Scientist: The target is the divalent-cation tolerance protein CutA from a Gemmatimonadota bacterium.

Target sequence: MPIESRRSTAWWRRRQSPVPERSVRIVFVSGPDAETLQSMGRVLVEEGLAACVNVFPGITSVYRWEGETRVEPECMAMIKTTEGCVQAVRLRVADLHPYDVPEFVAVKVAEGSPAYLRWVRESVTDGSGDGEA

Starting minibinder: DRAAYERAYRVFMIIVRRYGLTQRRLARLQAELERTGSSEVARQVRKLERLLEDAARVIREMAEELREMAAQ

This is the structural model for those sequences.
Amino acid sequence: MPIESRRSTAWWRRRQSPVPERSVRIVFVSGPDAETLQSMGRVLVEEGLAACVNVFPGITSVYRWEGETRVEPECMAMIKTTEGCVQAVRLRVADLHPYDVPEFVAVKVAEGSPAYLRWVRESVTDGSGDGEA
Amino acid sequence: DRAAYERAYRVFMIIVRRYGLTQRRLARLQAELERTGSSEVARQVRKLERLLEDAARVIREMAEELREMAAQ
């Protein structure tokens, strides 16, 4: 078999994971208090942009600011969504969040139970092919 | 594939719709700023201006991706 047919035709069409736009993402967003993040999470879920938002009411943020190491209490939101929704989530968070430039970090989910990952995909707008109105 | 295109298009339209709503909010706040001179309203105007700039960039990027998907 020619090397060129292997390079030019088939190998990149084999996906190493599910269709990328449906891959599950976890997004971390910090905030000043739990109520703020809970209100934001309600909006994201109600608008079909997230399947679930977990709010951690107490974290400690340690960082450098203006030449000093700061230690501050904060809260954290963990947002379950899909690759296809991440930009919509980011823009909605930017609108809703009290910080001018909120922390927003998305990570890929490498593995998870198939039923749970399916539920996440089906719970957001880019997965709403079920015909439910 | 077609299903992937349709999913991407739905998300794109969500962003476009919210962009329009935010433009209207900005216009209302700009009118309020002109009337009152409030520093708090000015801050909110600047926030929405930055959000709209970011959203416009995302819209352009997604439109290009949709065109590329349609061209395959």

Colleague: All structures and binding outcomes here are computed predictions, with nothing measured in the laboratory.

Scientist: What happens on changing binder lysine 47 to glutamate? It hydrogen-bonds to the backbone of target Asp95 and His97.

Colleague: That is expected to hurt badly, and no reliable pose emerges. Lysine can donate hydrogen bonds to backbone carbonyls, whereas glutamate cannot, which probably explains the loss.

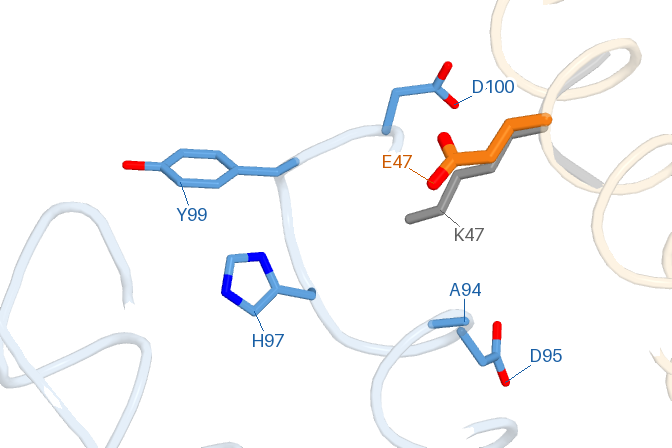
Lysine 47 to glutamate, overlaid on the starting pose near target Asp95 and His97, with the old side chain gray, the new one orange and target residues blue. Throughout, dashed lines are the polar contacts of just the one model drawn; the text follows the consensus of the predictions, so the two can differ.

Scientist: How about arginine 7 to glutamate with aspartate 54 to threonine? Arg7 forms a salt bridge with target Glu21 and rests against Arg22 and Asp126. Binder Asp54 pairs with target Arg90 and touches Leu91.

Colleague: The mutant ranks far worse, with no dependable placement. Both substitutions remove a charge pair, so either could be responsible.

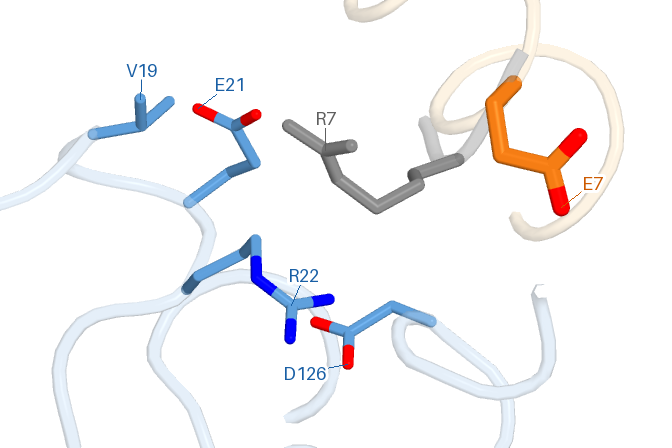
Arginine 7 to glutamate, overlaid on the starting pose beside target Glu21 and Arg22.

Scientist: And arginine 10 to tyrosine? This first-helix arginine only grazes target Thr125 and Asp126.

Colleague: It is predicted to improve binding, and the mutant becomes the current lead. Tyrosine lies against target Thr125, Asp126 and Gly127, while binder Leu51 gains contact with target Leu91. A broad ring probably covers this loop better than a flexible arginine.

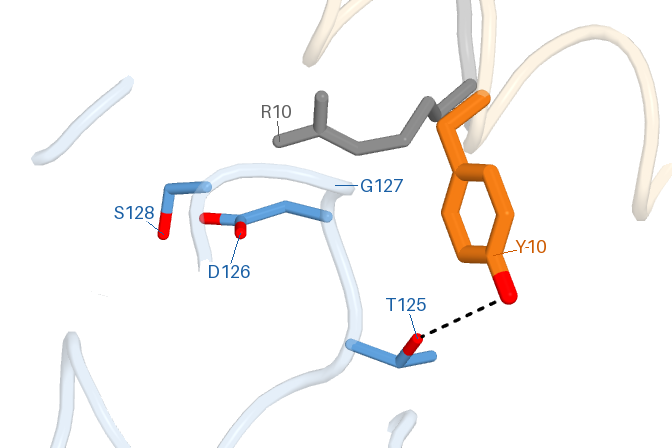
Arginine 10 to tyrosine, with target Thr125, Asp126 and Gly127.

Scientist: On that lead, what about glutamine 44 to lysine with lysine 47 to phenylalanine? Gln44 has no lasting target contact, and Lys47 makes those backbone hydrogen bonds.

Colleague: Together they are predicted to be very damaging, leaving the pose uncertain. I suspect the loss of lysine's hydrogen bonds, though this mutant cannot separate the substitutions.

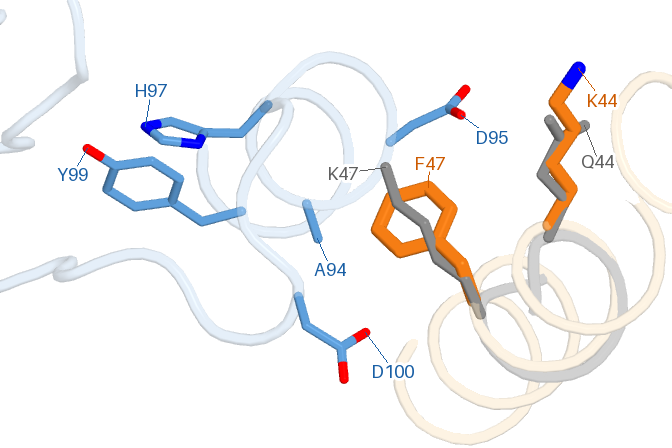
Glutamine 44 to lysine and lysine 47 to phenylalanine, overlaid on the lead's pose near target Asp95 and His97.

Scientist: What about threonine 22 to serine? The threonine just brushes target Asp95.

Colleague: It ranks much worse, and the binder has no trustworthy position. So faint a contact doesn't explain that result.

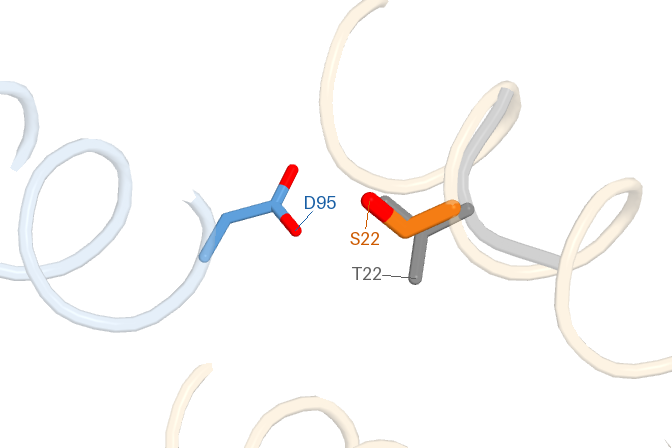
Threonine 22 to serine, overlaid on the lead's pose by target Asp95.

Scientist: Take tyrosine 5 to phenylalanine with arginine 18 to methionine. Tyr5 has no consistent target contact. Arg18 forms a salt bridge with target Glu47 and lies against target Arg92, despite their like charges.

Colleague: The pair is expected to hurt greatly, and no convincing complex forms. Methionine gives up the salt bridge, possibly without enough in return, but the other substitution may contribute.

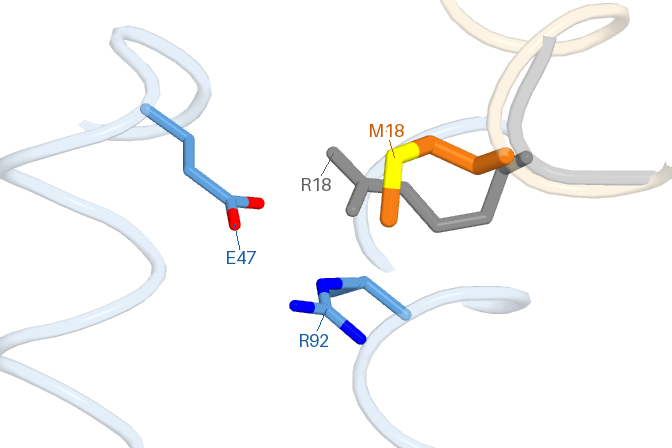
Arginine 18 to methionine, overlaid on the lead's pose near target Glu47 and Arg92.

Scientist: And arginine 18 to alanine with aspartate 54 to arginine? These are the partners of target Glu47 and Arg90, respectively.

Colleague: That is predicted to impair binding severely, with no settled pose. Alanine removes most of one side chain, and the new arginine would put a positive charge near target Arg90. Either might be costly.

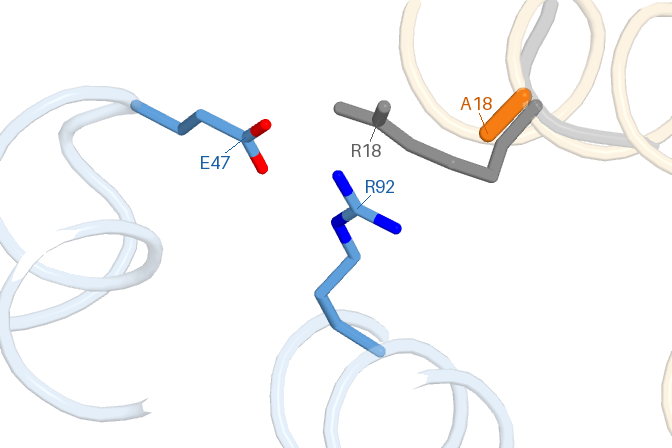
Arginine 18 to alanine, overlaid on the lead's pose with target Glu47 and Arg92.

Scientist: What does arginine 18 to lysine do alone, at that same spot between target Glu47 and Arg92?

Colleague: It too ranks far worse and lacks a reliable pose. Positive charge alone is evidently insufficient. Lysine may keep the repulsion from target Arg92 while losing arginine's reach and flat packing surface.

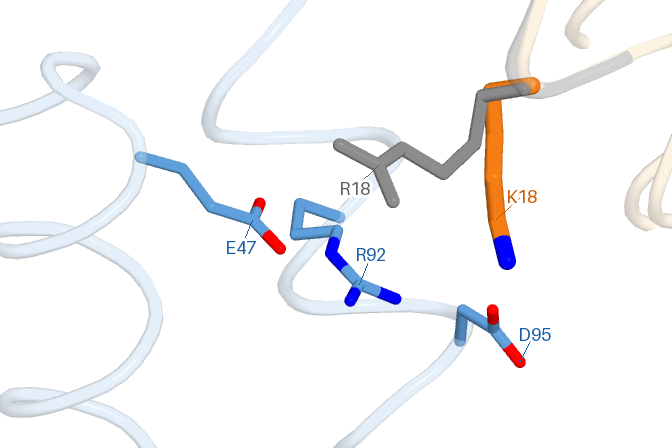
Arginine 18 to lysine, overlaid on the lead's pose among target Glu47, Arg92 and Asp95.

Scientist: Consider lysine 47 to histidine with valine 58 to serine. Lys47 bonds to the target backbone, and Val58 sits against target Gln87 and Leu91.

Colleague: The combination is predicted to be highly damaging, and its placement is unresolved. Histidine is shorter than lysine and mostly neutral, while serine offers less nonpolar surface than valine. Both could matter.

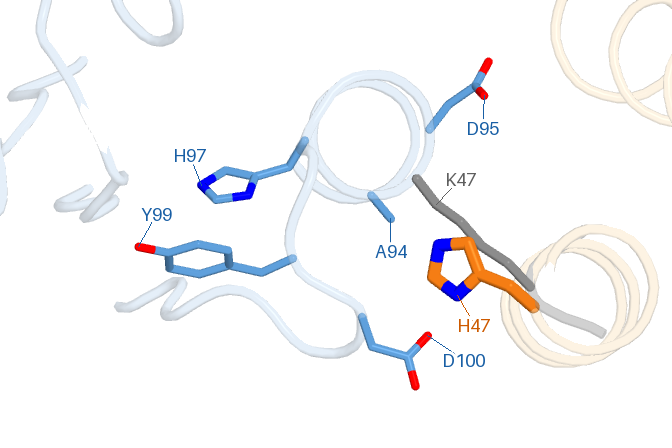
Lysine 47 to histidine, overlaid on the lead's pose near target Asp95 and His97.

Scientist: How does arginine 7 to leucine fare? Arg7 pairs with target Glu21 and touches Asp126 and the like-charged Arg22.

Colleague: It is expected to hurt substantially, with no credible pose. Relieving the repulsion from target Arg22 apparently doesn't make up for losing the salt bridge.

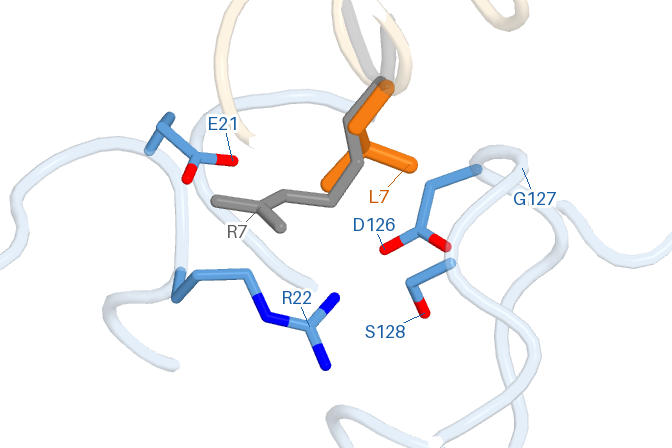
Arginine 7 to leucine, overlaid on the lead's pose beside target Glu21, Arg22 and Asp126.

Scientist: And glutamate 6 to asparagine with arginine 7 to lysine? Glu6 only skims target Asp126, while Arg7 has that bridge to target Glu21.

Colleague: This mutant ranks much worse, again without a dependable pose. Arginine's shape may matter as well as its charge, although the neighboring substitution clouds that reading.

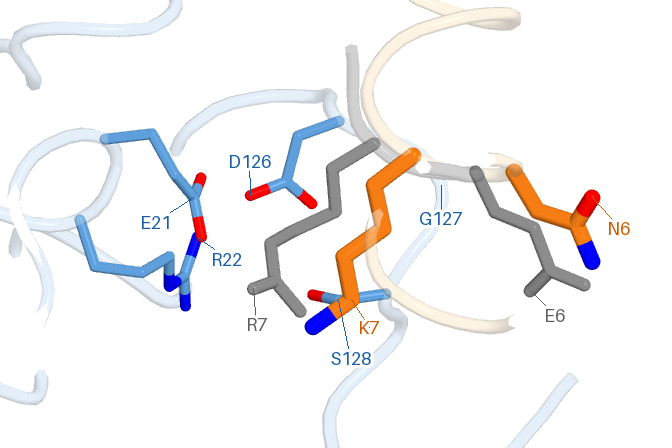
Glutamate 6 to asparagine and arginine 7 to lysine, overlaid on the lead's pose near target Glu21 and Asp126.

Scientist: What about leucine 21 to glutamate with alanine 55 to isoleucine? Binder Leu21 has no persistent target contact, and Ala55 touches target Leu91.

Colleague: The pair is predicted to be advantageous, so both join Tyr10 in the current lead. Binder Glu21 makes no regular contact either. Ile55 sits against target Leu91, which binder Leu51 stops touching. The larger nonpolar side chain may fit that leucine better, but neither substitution is tested alone.

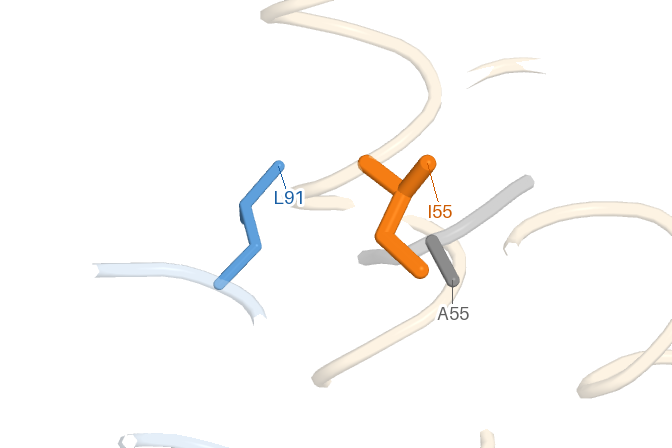
Alanine 55 to isoleucine, with target Leu91.

Scientist: Now lysine 47 to phenylalanine by itself? The lysine still bonds to the backbone of target Asp95 and His97.

Colleague: Binding is predicted to be sharply impaired, with no clear pose. In this lead, phenylalanine alone is enough to do that, probably because its ring cannot replace the hydrogen bonds.

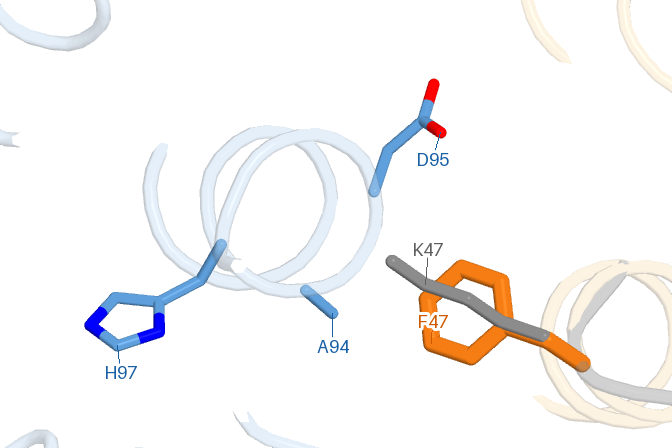
Lysine 47 to phenylalanine, overlaid on the lead's pose by target Ala94, Asp95 and His97.

Scientist: Take arginine 18 to glutamate with glutamine 72 to methionine. Arg18 still contacts target Glu47 and Arg92, while Gln72, at the binder's tip, has no stable contact.

Colleague: It ranks far worse, though a pose is predicted. Met72 remains unengaged, and Glu18 lies against target Leu91 and Arg92. Binder Tyr10 gains a hydrogen bond to the backbone of target Glu47, and binder Glu21 pairs with target Arg92. However, Glu18 is also close to target Asp95, and that repulsion may outweigh the gains.

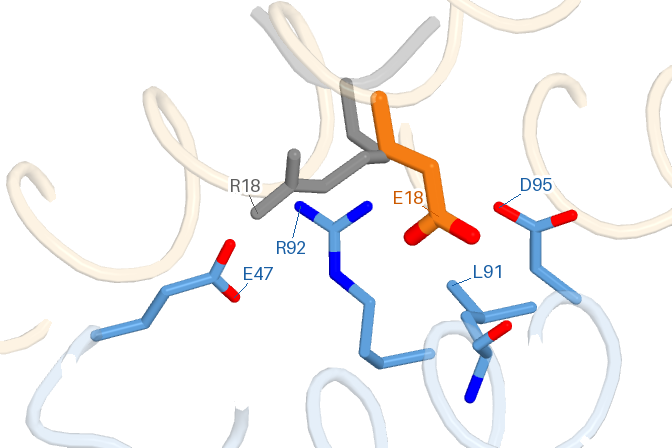
Arginine 18 to glutamate, among target Glu47, Leu91, Arg92 and Asp95.

Scientist: And valine 58 to leucine, where the second helix meets target Gln87 and Leu91?

Colleague: That is expected to hurt considerably. Leucine touches the same two residues, so the contacts don't explain it. Perhaps valine's compact shape fits better.

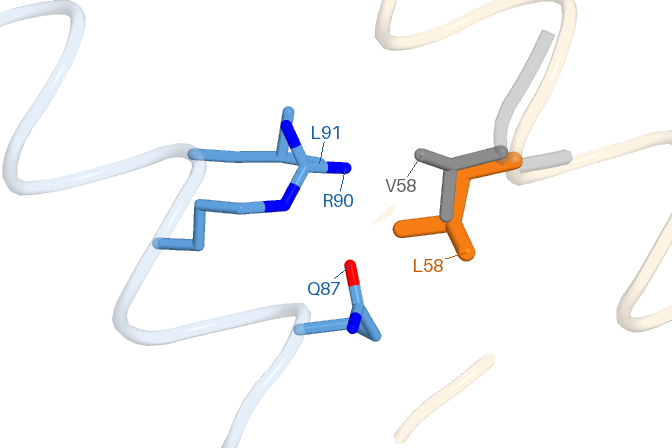
Valine 58 to leucine, with target Gln87, Arg90 and Leu91.

Scientist: What about arginine 7 to isoleucine? In the current lead, Arg7 pairs with target Glu21 and rests against Arg22.

Colleague: The mutant ranks worse. Isoleucine contacts target Glu21, Arg22 and Asp126, and binder Tyr10 picks up target Asp126. The extra packing seems not to repay the lost salt bridge.

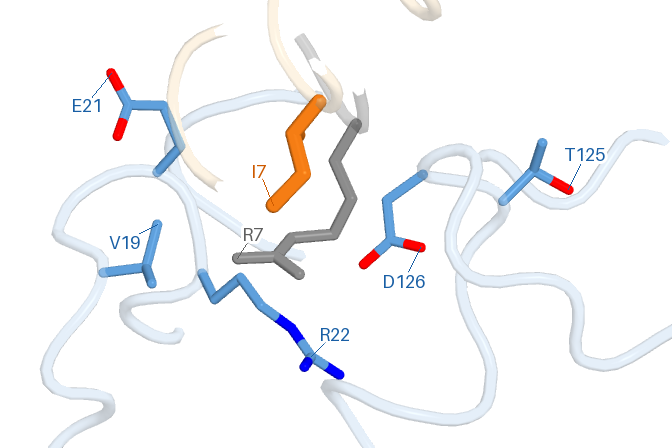
Arginine 7 to isoleucine, beside target Glu21, Arg22 and Asp126.

Scientist: Consider arginine 18 to leucine with leucine 48 to arginine. Arg18 has its contacts with target Glu47 and Arg92, and Leu48 hardly reaches target Asp95.

Colleague: This is predicted to improve binding, and both substitutions enter the current lead. Leu18 nestles against target Leu91, Arg92 and Asp95. Arg48 hydrogen-bonds to the backbone of target Asp95, a bond binder Lys47 gives up. Binder Tyr10 bonds to the backbone of target Glu47, binder Ile14 also touches that residue, and binder Glu21 pairs with target Arg92.

Those Tyr10 and Glu21 contacts also appear in the Glu18 mutant, so they aren't sufficient alone. Leucine may help by packing without charge repulsion, but the mutant with uncharged methionine there ranks poorly on an earlier lead. The gain could depend on Arg48 or the other substitutions already present.

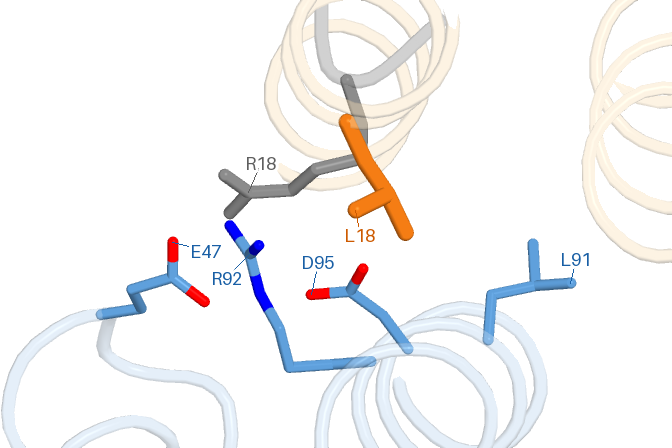
Arginine 18 to leucine, among target Glu47, Leu91, Arg92 and Asp95.

Scientist: And valine 11 to threonine with isoleucine 14 to leucine? Val11 lightly touches target Gly84, Cys85, Ala88 and Thr125. Ile14 rests on target Glu47 and Leu49.

Colleague: The pair is predicted to be damaging, so the current lead stays. Threonine keeps the same faint contacts, while leucine retains target Leu49 but loses Glu47. That lost packing or threonine's added polarity could be the cause.

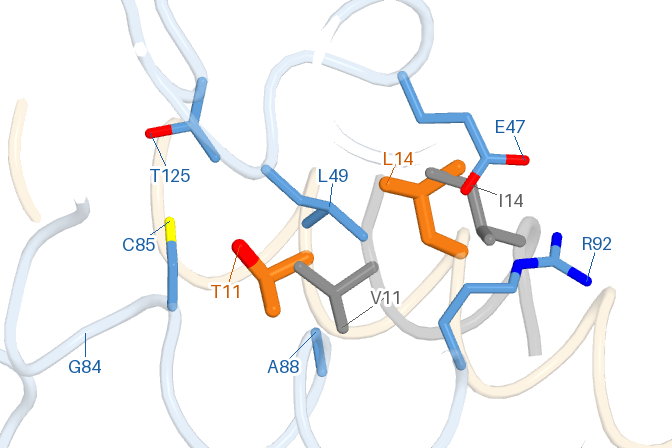
Valine 11 to threonine and isoleucine 14 to leucine, near target Glu47, Leu49, Ala88 and Thr125.

Scientist: Which design ranks best overall?

Colleague: The one carrying arginine 10 to tyrosine, arginine 18 to leucine, leucine 21 to glutamate, leucine 48 to arginine and alanine 55 to isoleucine. It ranks far better than the start, with a confidently predicted interface.

Final sequence: DRAAYERAYYVFMIIVRLYGETQRRLARLQAELERTGSSEVARQVRKRERLLEDIARVIREMAEELREMAAQ

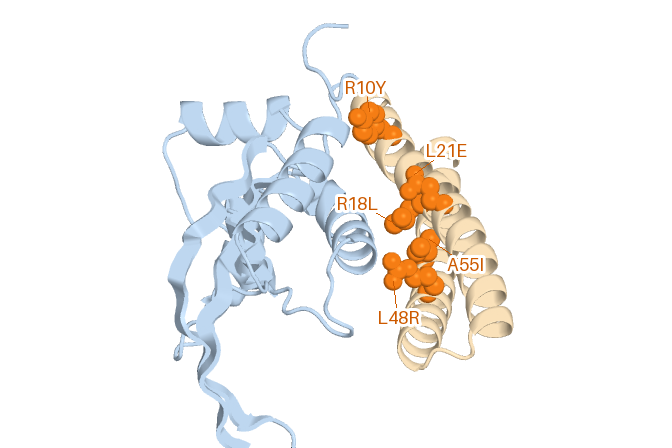
The final complex, with the target pale blue, the binder pale orange and side chains that differ from the start as orange spheres.

Scientist: So what does this target want from a binder?

Colleague: The predictions favor a nonpolar cluster around target Leu91, supplied by binder Ile15, Leu18, Ile55 and Val58. Nearby, they favor binder Ile14 against target Glu47 and Leu49, and an aromatic Tyr10 along the target's Thr125 loop.

Charged side chains surround that packing. Binder Arg7 pairs with target Glu21, binder Glu21 with target Arg92, binder Arg25 with target Asp95, binder Arg43 with target Asp100, and binder Asp54 with target Arg90. Long positive side chains also reach the target backbone: binder Lys47 at His97 and Tyr99, and binder Arg48 at Asp95. Substitutions that arrive in pairs are best kept together, since their separate effects are unknown.

The predictions argue against replacing binder Arg7 or Lys47, and against lysine or glutamate at binder position 18. Even mild-looking swaps, such as threonine 22 to serine or valine 58 to leucine, are expected to hurt.